# Side-chain preferences of a minibinder against a SnoaL-like protein

The surface covered by the binder combines a helical face, parts of several strands and the adjoining loops, where aromatic and aliphatic side chains lie among polar and acidic ones. It belongs to a SnoaL-like domain-containing protein from Actinomycetes, and the binder is a helical minibinder of 88 residues. All structures and binding effects described here are computed, and none has been measured.

Target sequence: MTDIRKNTQLVLDYLETMWNQGRVEEAERFVAAELAQHNHGLADGRAALVGLIGSLRSQFPELRFEVARTAAEGELVFVHSHAVLVPGQPGMAVVDVFRIADGLIAEHWDVAAEVPPTTASGRPVI

Starting binder sequence: MSARARELLRSPEAEQLRRNYPEFFRRMAEFMRENGIDPASLNLDDYDPDGDPDDPQHQYYQVLRYFMSNMSPREQAIVLEIVRELAQ

In the starting model, binder helix 2 reaches target P90 and E114, helix 3 covers the region around target F60, and helix 4 rests against target W19, L52, S55 and L56. Each step modifies the best design so far and is compared with it.

## 1. Q16R

What Q16R does, in essence, is strengthen predicted binding. Binder Q16, in helix 2, only grazes target E114, whereas arginine forms a salt bridge with it. A longer, positively charged side chain appears well suited to reaching this carboxylate. The substitution is carried forward.

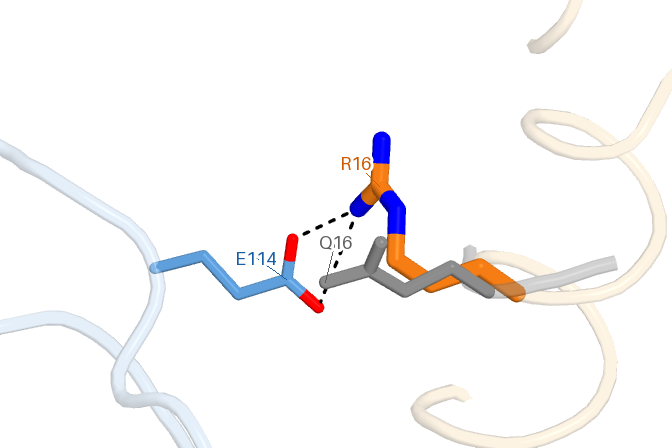
Q16R beside target E114, with the old side chain in gray, the new one in orange and the target in blue. Dashes in these pictures mark polar contacts in a single prediction; the text follows the consensus of the predictions, so the two can differ.

## 2. R16D

The R16D mutant is expected to bind less avidly than the best design so far. Aspartate loses the salt bridge to target E114 and makes no lasting contact in its place. Binder N70 also loses its hydrogen bond to the backbone of target A112, although binder P49 now meets target A43. A short acid is presumably a poor partner for a glutamate, and R16 stays.

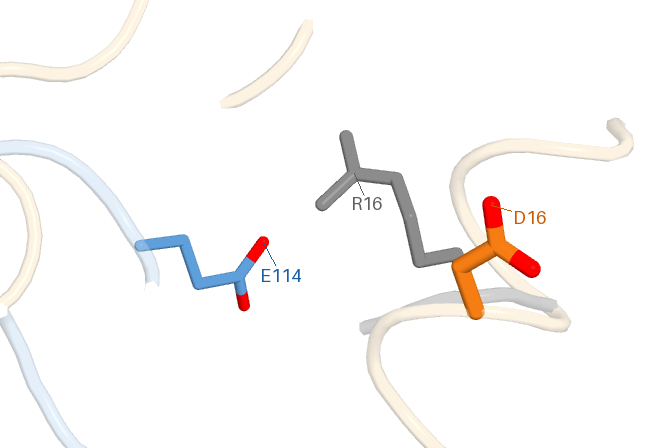
R16D shown with target E114.

## 3. F24E

Versus the best design so far, the F24E variant is predicted to be the stronger binder. Phenylalanine at this helix 3 position lies against target F60 and L85. Glutamate keeps both contacts and adds target V86 and Q89, perhaps because its methylene groups can meet the hydrophobic residues while its tip suits a more polar edge.

Neighbouring changes may also contribute. Binder R65 gains a hydrogen bond to the backbone of target G41, for example, while binder Y21 loses one to the backbone of target G91. F24E is retained alongside Q16R.

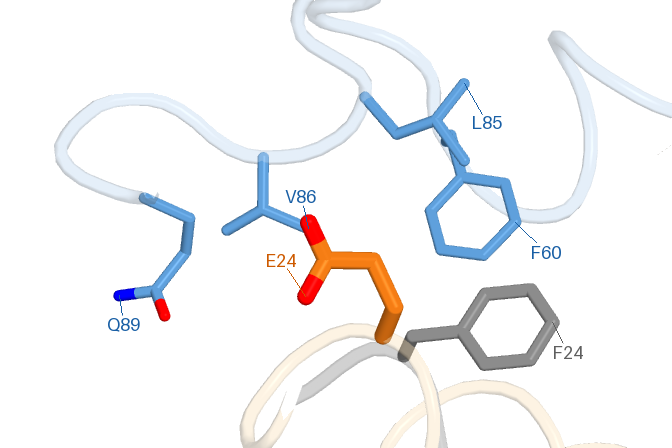
F24E among target F60, L85, V86 and Q89.

## 4. D50A/Y60L

The computed effect of D50A/Y60L is to boost binding. Binder position 50, in a loop, has no persistent target contact with either side chain, and binder position 60, in helix 4, only brushes target Q59 before and after. The contacts do not explain the gain, and neither substitution can be credited alone. Both are carried forward.

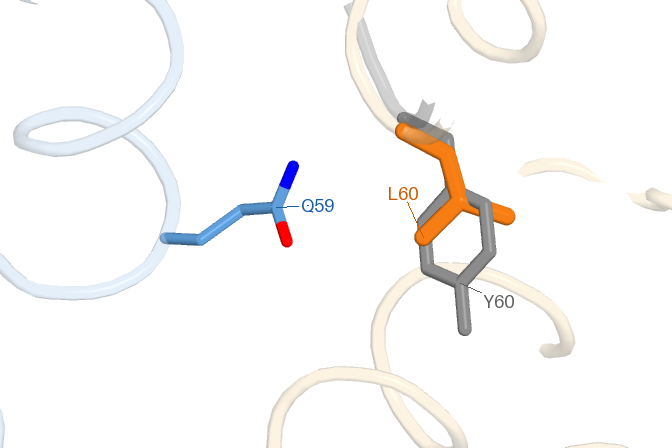
Binder Y60L near target Q59.

## 5. L60P

The L60P mutant should, by prediction, bind less tightly than the best design so far. The marginal contact with target Q59 disappears. Further along helix 4, binder Q62 no longer packs against target S55 and binder R65 loses its hydrogen bond to target G41, while binder P53 gains contact with target G51. Proline lacks a backbone amide hydrogen and plausibly distorts this interface helix. Binder L60 is kept.

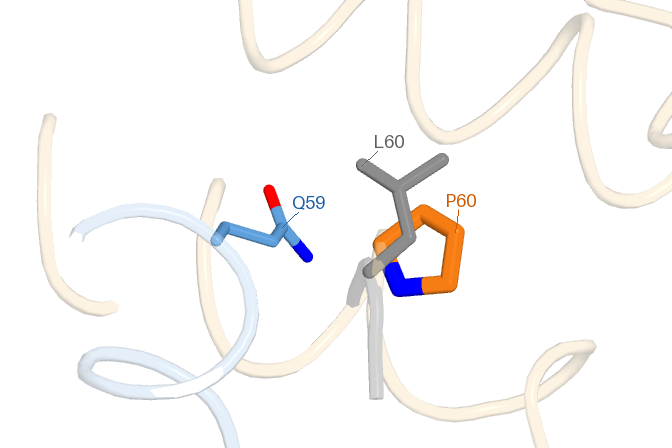
Binder L60P near target Q59.

## 6. E23N/R27Y

Relative to the best design so far, E23N/R27Y is modelled as the weaker binder. In helix 3, binder N23 touches target V86 and Q89 as glutamate does. Binder Y27 preserves the contacts of arginine with target F60 and V86 but not its salt bridge to target E62. Elsewhere, binder M28 leaves target F60 and binder F67 leaves target M92. The bulky ring may disturb nearby packing, but the two substitutions cannot be separated, and neither is adopted.

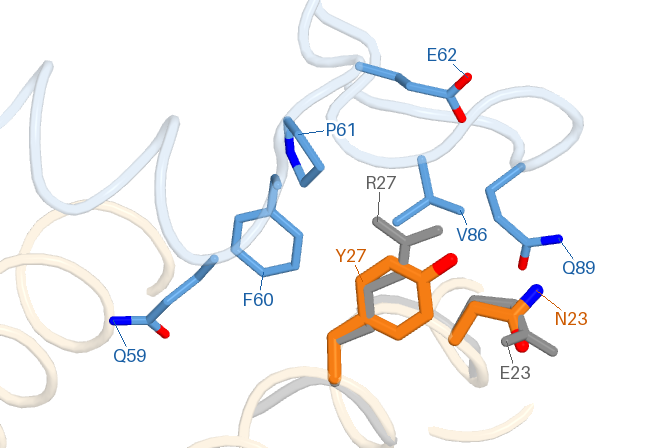
E23N/R27Y with target F60, E62, V86 and Q89.

## 7. E23Q

What E23Q does is leave predicted binding essentially as it was. Glutamine is close to glutamate in shape and rests against the same target residues, V86 and Q89. The negative charge at binder position 23 therefore seems dispensable. With no clear gain, E23 remains.

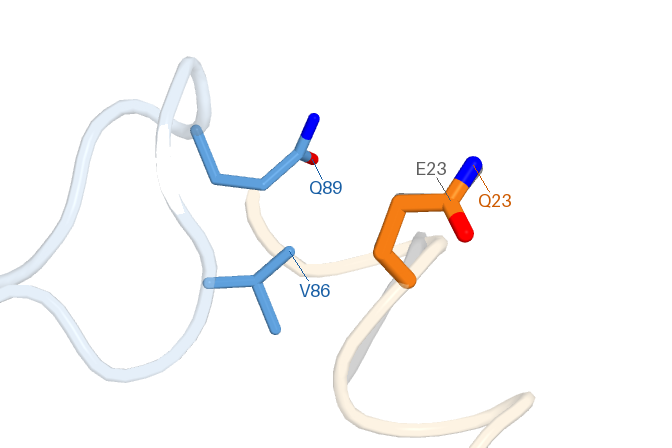
E23Q beside target V86 and Q89.

## 8. Y21M

The Y21M mutant is expected to bind about as well as the best design so far. This residue, in the loop between binder helices 2 and 3, exchanges contact with target M92 for contact with target E114. Binder F67 also loses target M92, and binder E75 comes near the like charge of target E114, while binder P22 gains target Q89. These changes may roughly offset one another, and Y21 is kept.

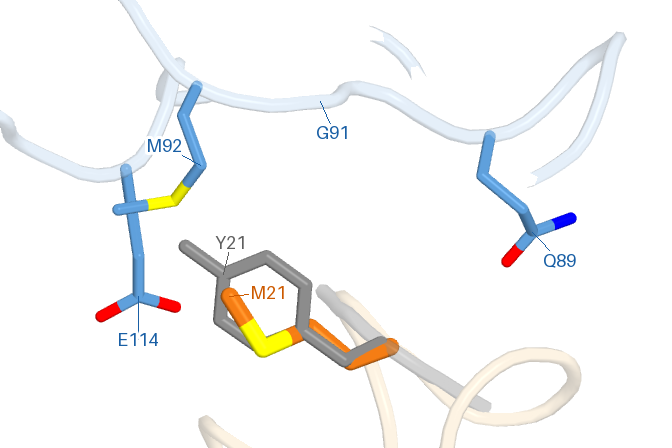
Y21M with target Q89, G91, M92 and E114.

## 9. F31T/R65Y

Against the best design so far, F31T/R65Y is predicted to be the weaker binder. Binder position 31, in helix 3, contacts target Q59 with either side chain. In helix 4, binder R65 donates hydrogen bonds to the backbone of target H40 and G41, whereas tyrosine merely lies against them. The hydrogen bond from binder S69 to target N39 also disappears. Poorer polar pairing with this target loop is a plausible cause, although F31T may share responsibility. The pair is set aside.

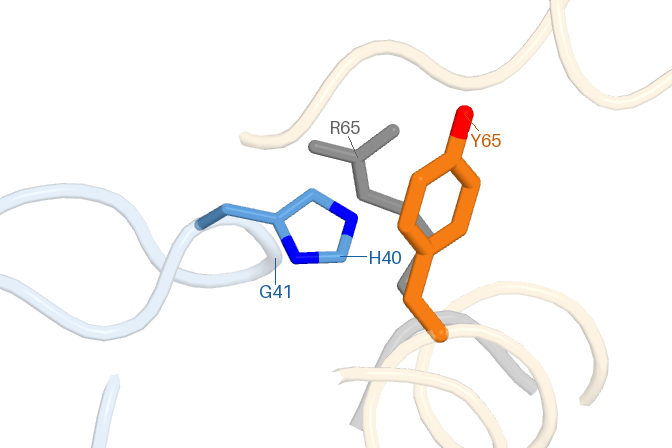
Binder R65Y beside target H40 and G41.

## 10. L17I/V63L

The modelled effect of L17I/V63L is to reduce binding sharply. Binder position 17, in helix 2, makes no sustained target contact in either form. Binder V63, in helix 4, sits against target S55, L56 and Q59, and leucine trades target S55 for target F60. Binder Q62 loses its packing against target S55, and binder R65 its hydrogen bond to target G41.

The larger leucine may displace helix 4, though an effect of L17I on the binder's own fold cannot be excluded. Neither substitution is retained.

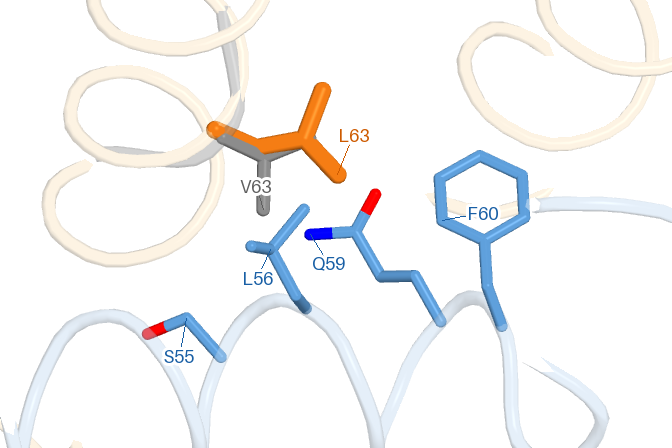
V63L among target S55, L56, Q59 and F60.

## 11. R27H

The R27H mutant is predicted to bind much as the best design so far does. Histidine maintains contact with target F60 and V86 but gives up the salt bridge to target E62. That bridge thus appears inessential, and its loss alone is unlikely to account for step 6. Binder R27 stays in place.

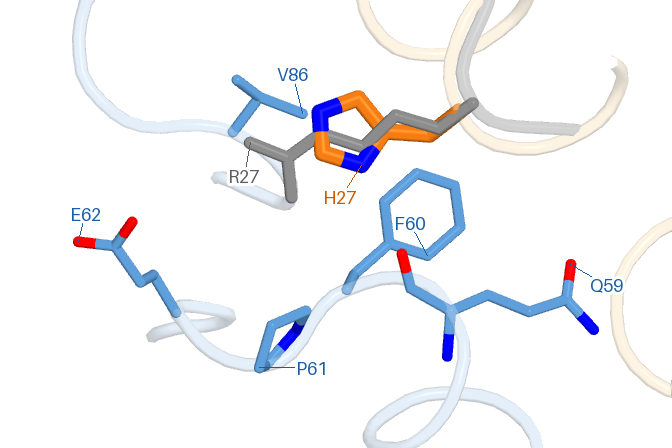
R27H with target F60, E62 and V86.

## 12. Y21L/Y66F

Compared with the best design so far, Y21L/Y66F is expected to be the weaker binder. Binder L21 keeps the contact with target M92 and adds target E114. In helix 4, binder Y66 lies against target W19, L52 and L56, but phenylalanine retains only L56 of these and picks up target L85. Binder E24 meanwhile loses target L85 and Q89. The tyrosine hydroxyl may help to position the ring, although its effect is not isolated here. Both tyrosines are kept.

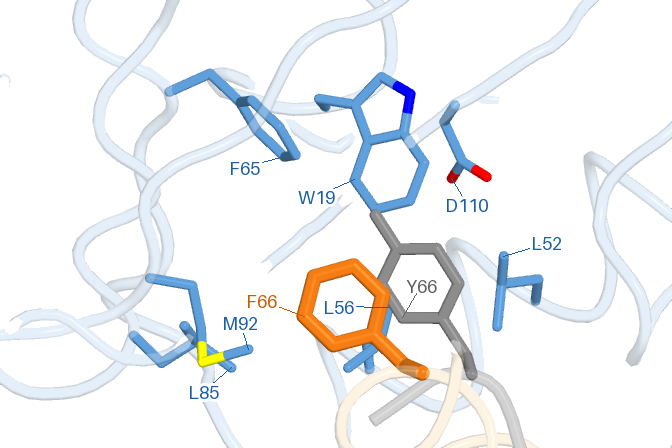
Y66F with target W19, L52, L56 and L85.

## 13. N20R/Y66F

What N20R/Y66F does is lower predicted binding. In helix 2, binder R20 replaces the hydrogen bond of asparagine to target E114 with a salt bridge and also touches target P90. Binder F66 keeps target W19 and L56 and adds target F65, L85 and M92, but again loses target L52.

A wider set of contacts is evidently no guarantee of improvement. The recurrence of Y66F points towards a role for the hydroxyl, though each partner substitution could carry its own cost. This pair is not adopted.

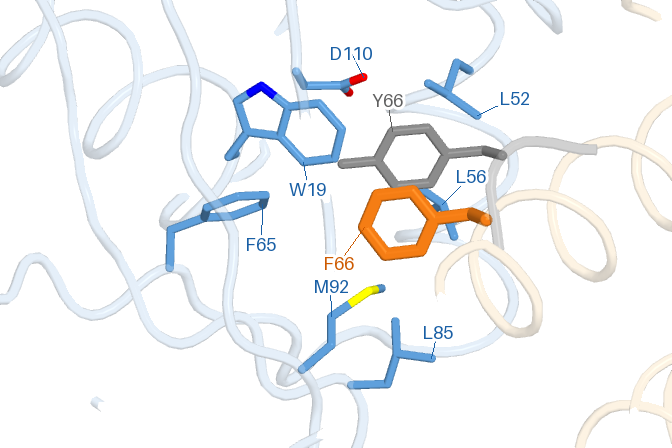
Y66F with target W19, L52, L56, F65, L85 and M92.

## 14. E24K/F31Y

The E24K/F31Y mutant is expected to bind far less avidly than the best design so far. Binder K24 touches target F60 and L85, as the original phenylalanine does, but lacks the contacts of glutamate with target V86 and Q89. Binder Y31 still meets target Q59. Binder N20 also loses its hydrogen bond to target E114, and binder R27 its contact with target V86.

Reversing a charge one turn from binder R27 may unsettle helix 3, but the added hydroxyl at position 31 could also matter. Both substitutions are discarded.

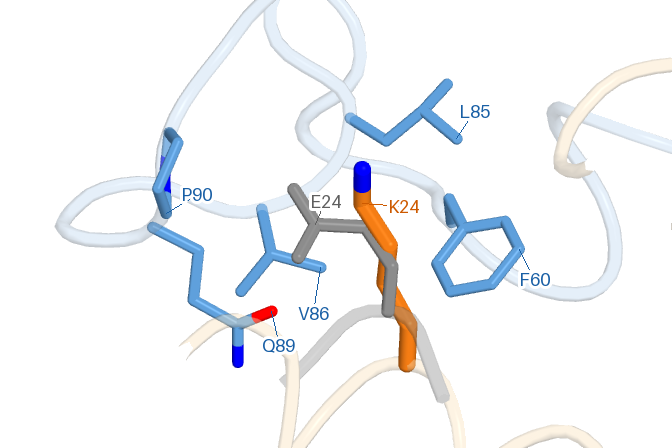
E24K among target F60, L85, V86, Q89 and P90.

## 15. N20T

Versus the best design so far, N20T is modelled as a roughly equal binder. Threonine stays in contact with target E114 without the hydrogen bond that asparagine provides. That bond seems to contribute little, possibly because binder R16 already engages the same carboxylate. N20 is retained.

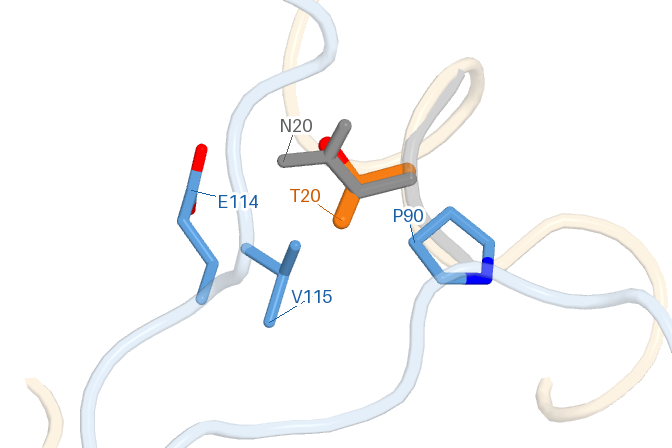
N20T with target P90, E114 and V115.

## 16. Y21F

In essence, Y21F leaves computed binding unchanged. Phenylalanine keeps the contact with target M92 and adds target E114. As with methionine, binder F67 loses target M92 and binder E75 approaches target E114. Together, the two single substitutions suggest that binder position 21 requires neither a hydroxyl nor a ring. Y21 remains.

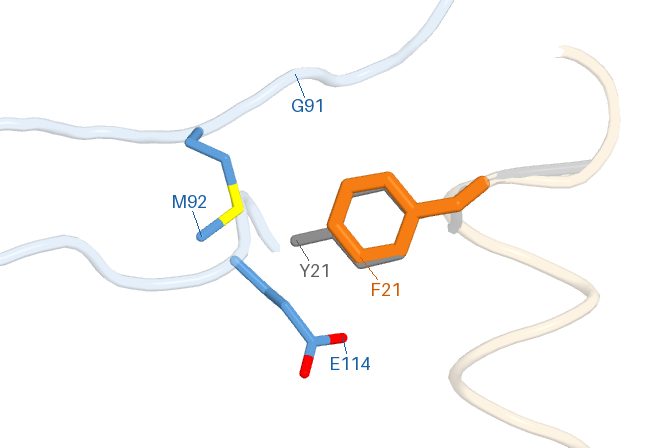
Y21F beside target G91, M92 and E114.

## 17. Y66M/S69N

The Y66M/S69N mutant is predicted to bind much more weakly than the best design so far. Binder M66 retains target L52 but loses target W19 and L56. In the loop after helix 4, binder S69 hydrogen-bonds to target N39 and, through its backbone, to target H40, whereas asparagine bonds only to H40. Binder R65 also loses its bond to target G41. Reduced aromatic packing and altered loop pairing may both contribute, and neither substitution is kept.

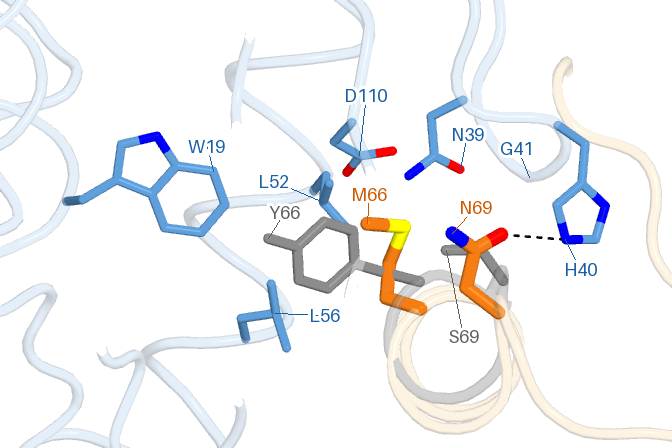
Y66M/S69N with target W19, N39, H40, L52 and L56.

## The resulting design and the preferences of the target

The best design overall is that of step 4, Q16R/F24E/D50A/Y60L. It is predicted to bind far better than the start, and its interface is modelled with confidence.

Final binder sequence: MSARARELLRSPEAERLRRNYPEEFRRMAEFMRENGIDPASLNLDDYDPAGDPDDPQHQLYQVLRYFMSNMSPREQAIVLEIVRELAQ

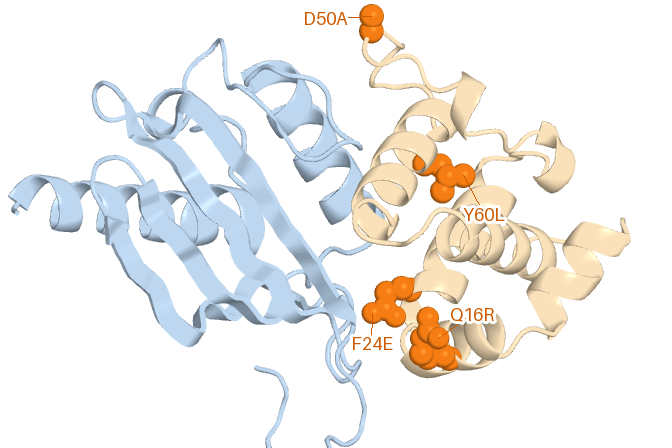
The final complex, with the target in pale blue, the binder in pale orange and the side chains that differ from the start as orange spheres.

Along helix 4 and the following loop, the predictions favor a compact binder V63 against target S55 and L56, and binder Y66 against target W19, L52 and L56. They also favor hydrogen-bonding side chains, binder R65 and S69, facing the target loop from N39 to G41. These preferences are inferred from paired substitutions, so their individual weights are uncertain.

The clearest evidence supports arginine at binder position 16, opposite target E114, and glutamate at binder position 24, against target F60, L85, V86 and Q89. Binder A50 and L60 are favored as a pair despite little direct contact. There is more latitude elsewhere in the binder, where position 20 tolerates threonine, 21 methionine or phenylalanine, 23 glutamine and 27 histidine.

The predictions disfavor aspartate at binder position 16, proline at binder position 60, E23N/R27Y, and every tested pair that replaces binder R65 or Y66. The combinations they weigh most heavily against are L17I/V63L, E24K/F31Y and Y66M/S69N.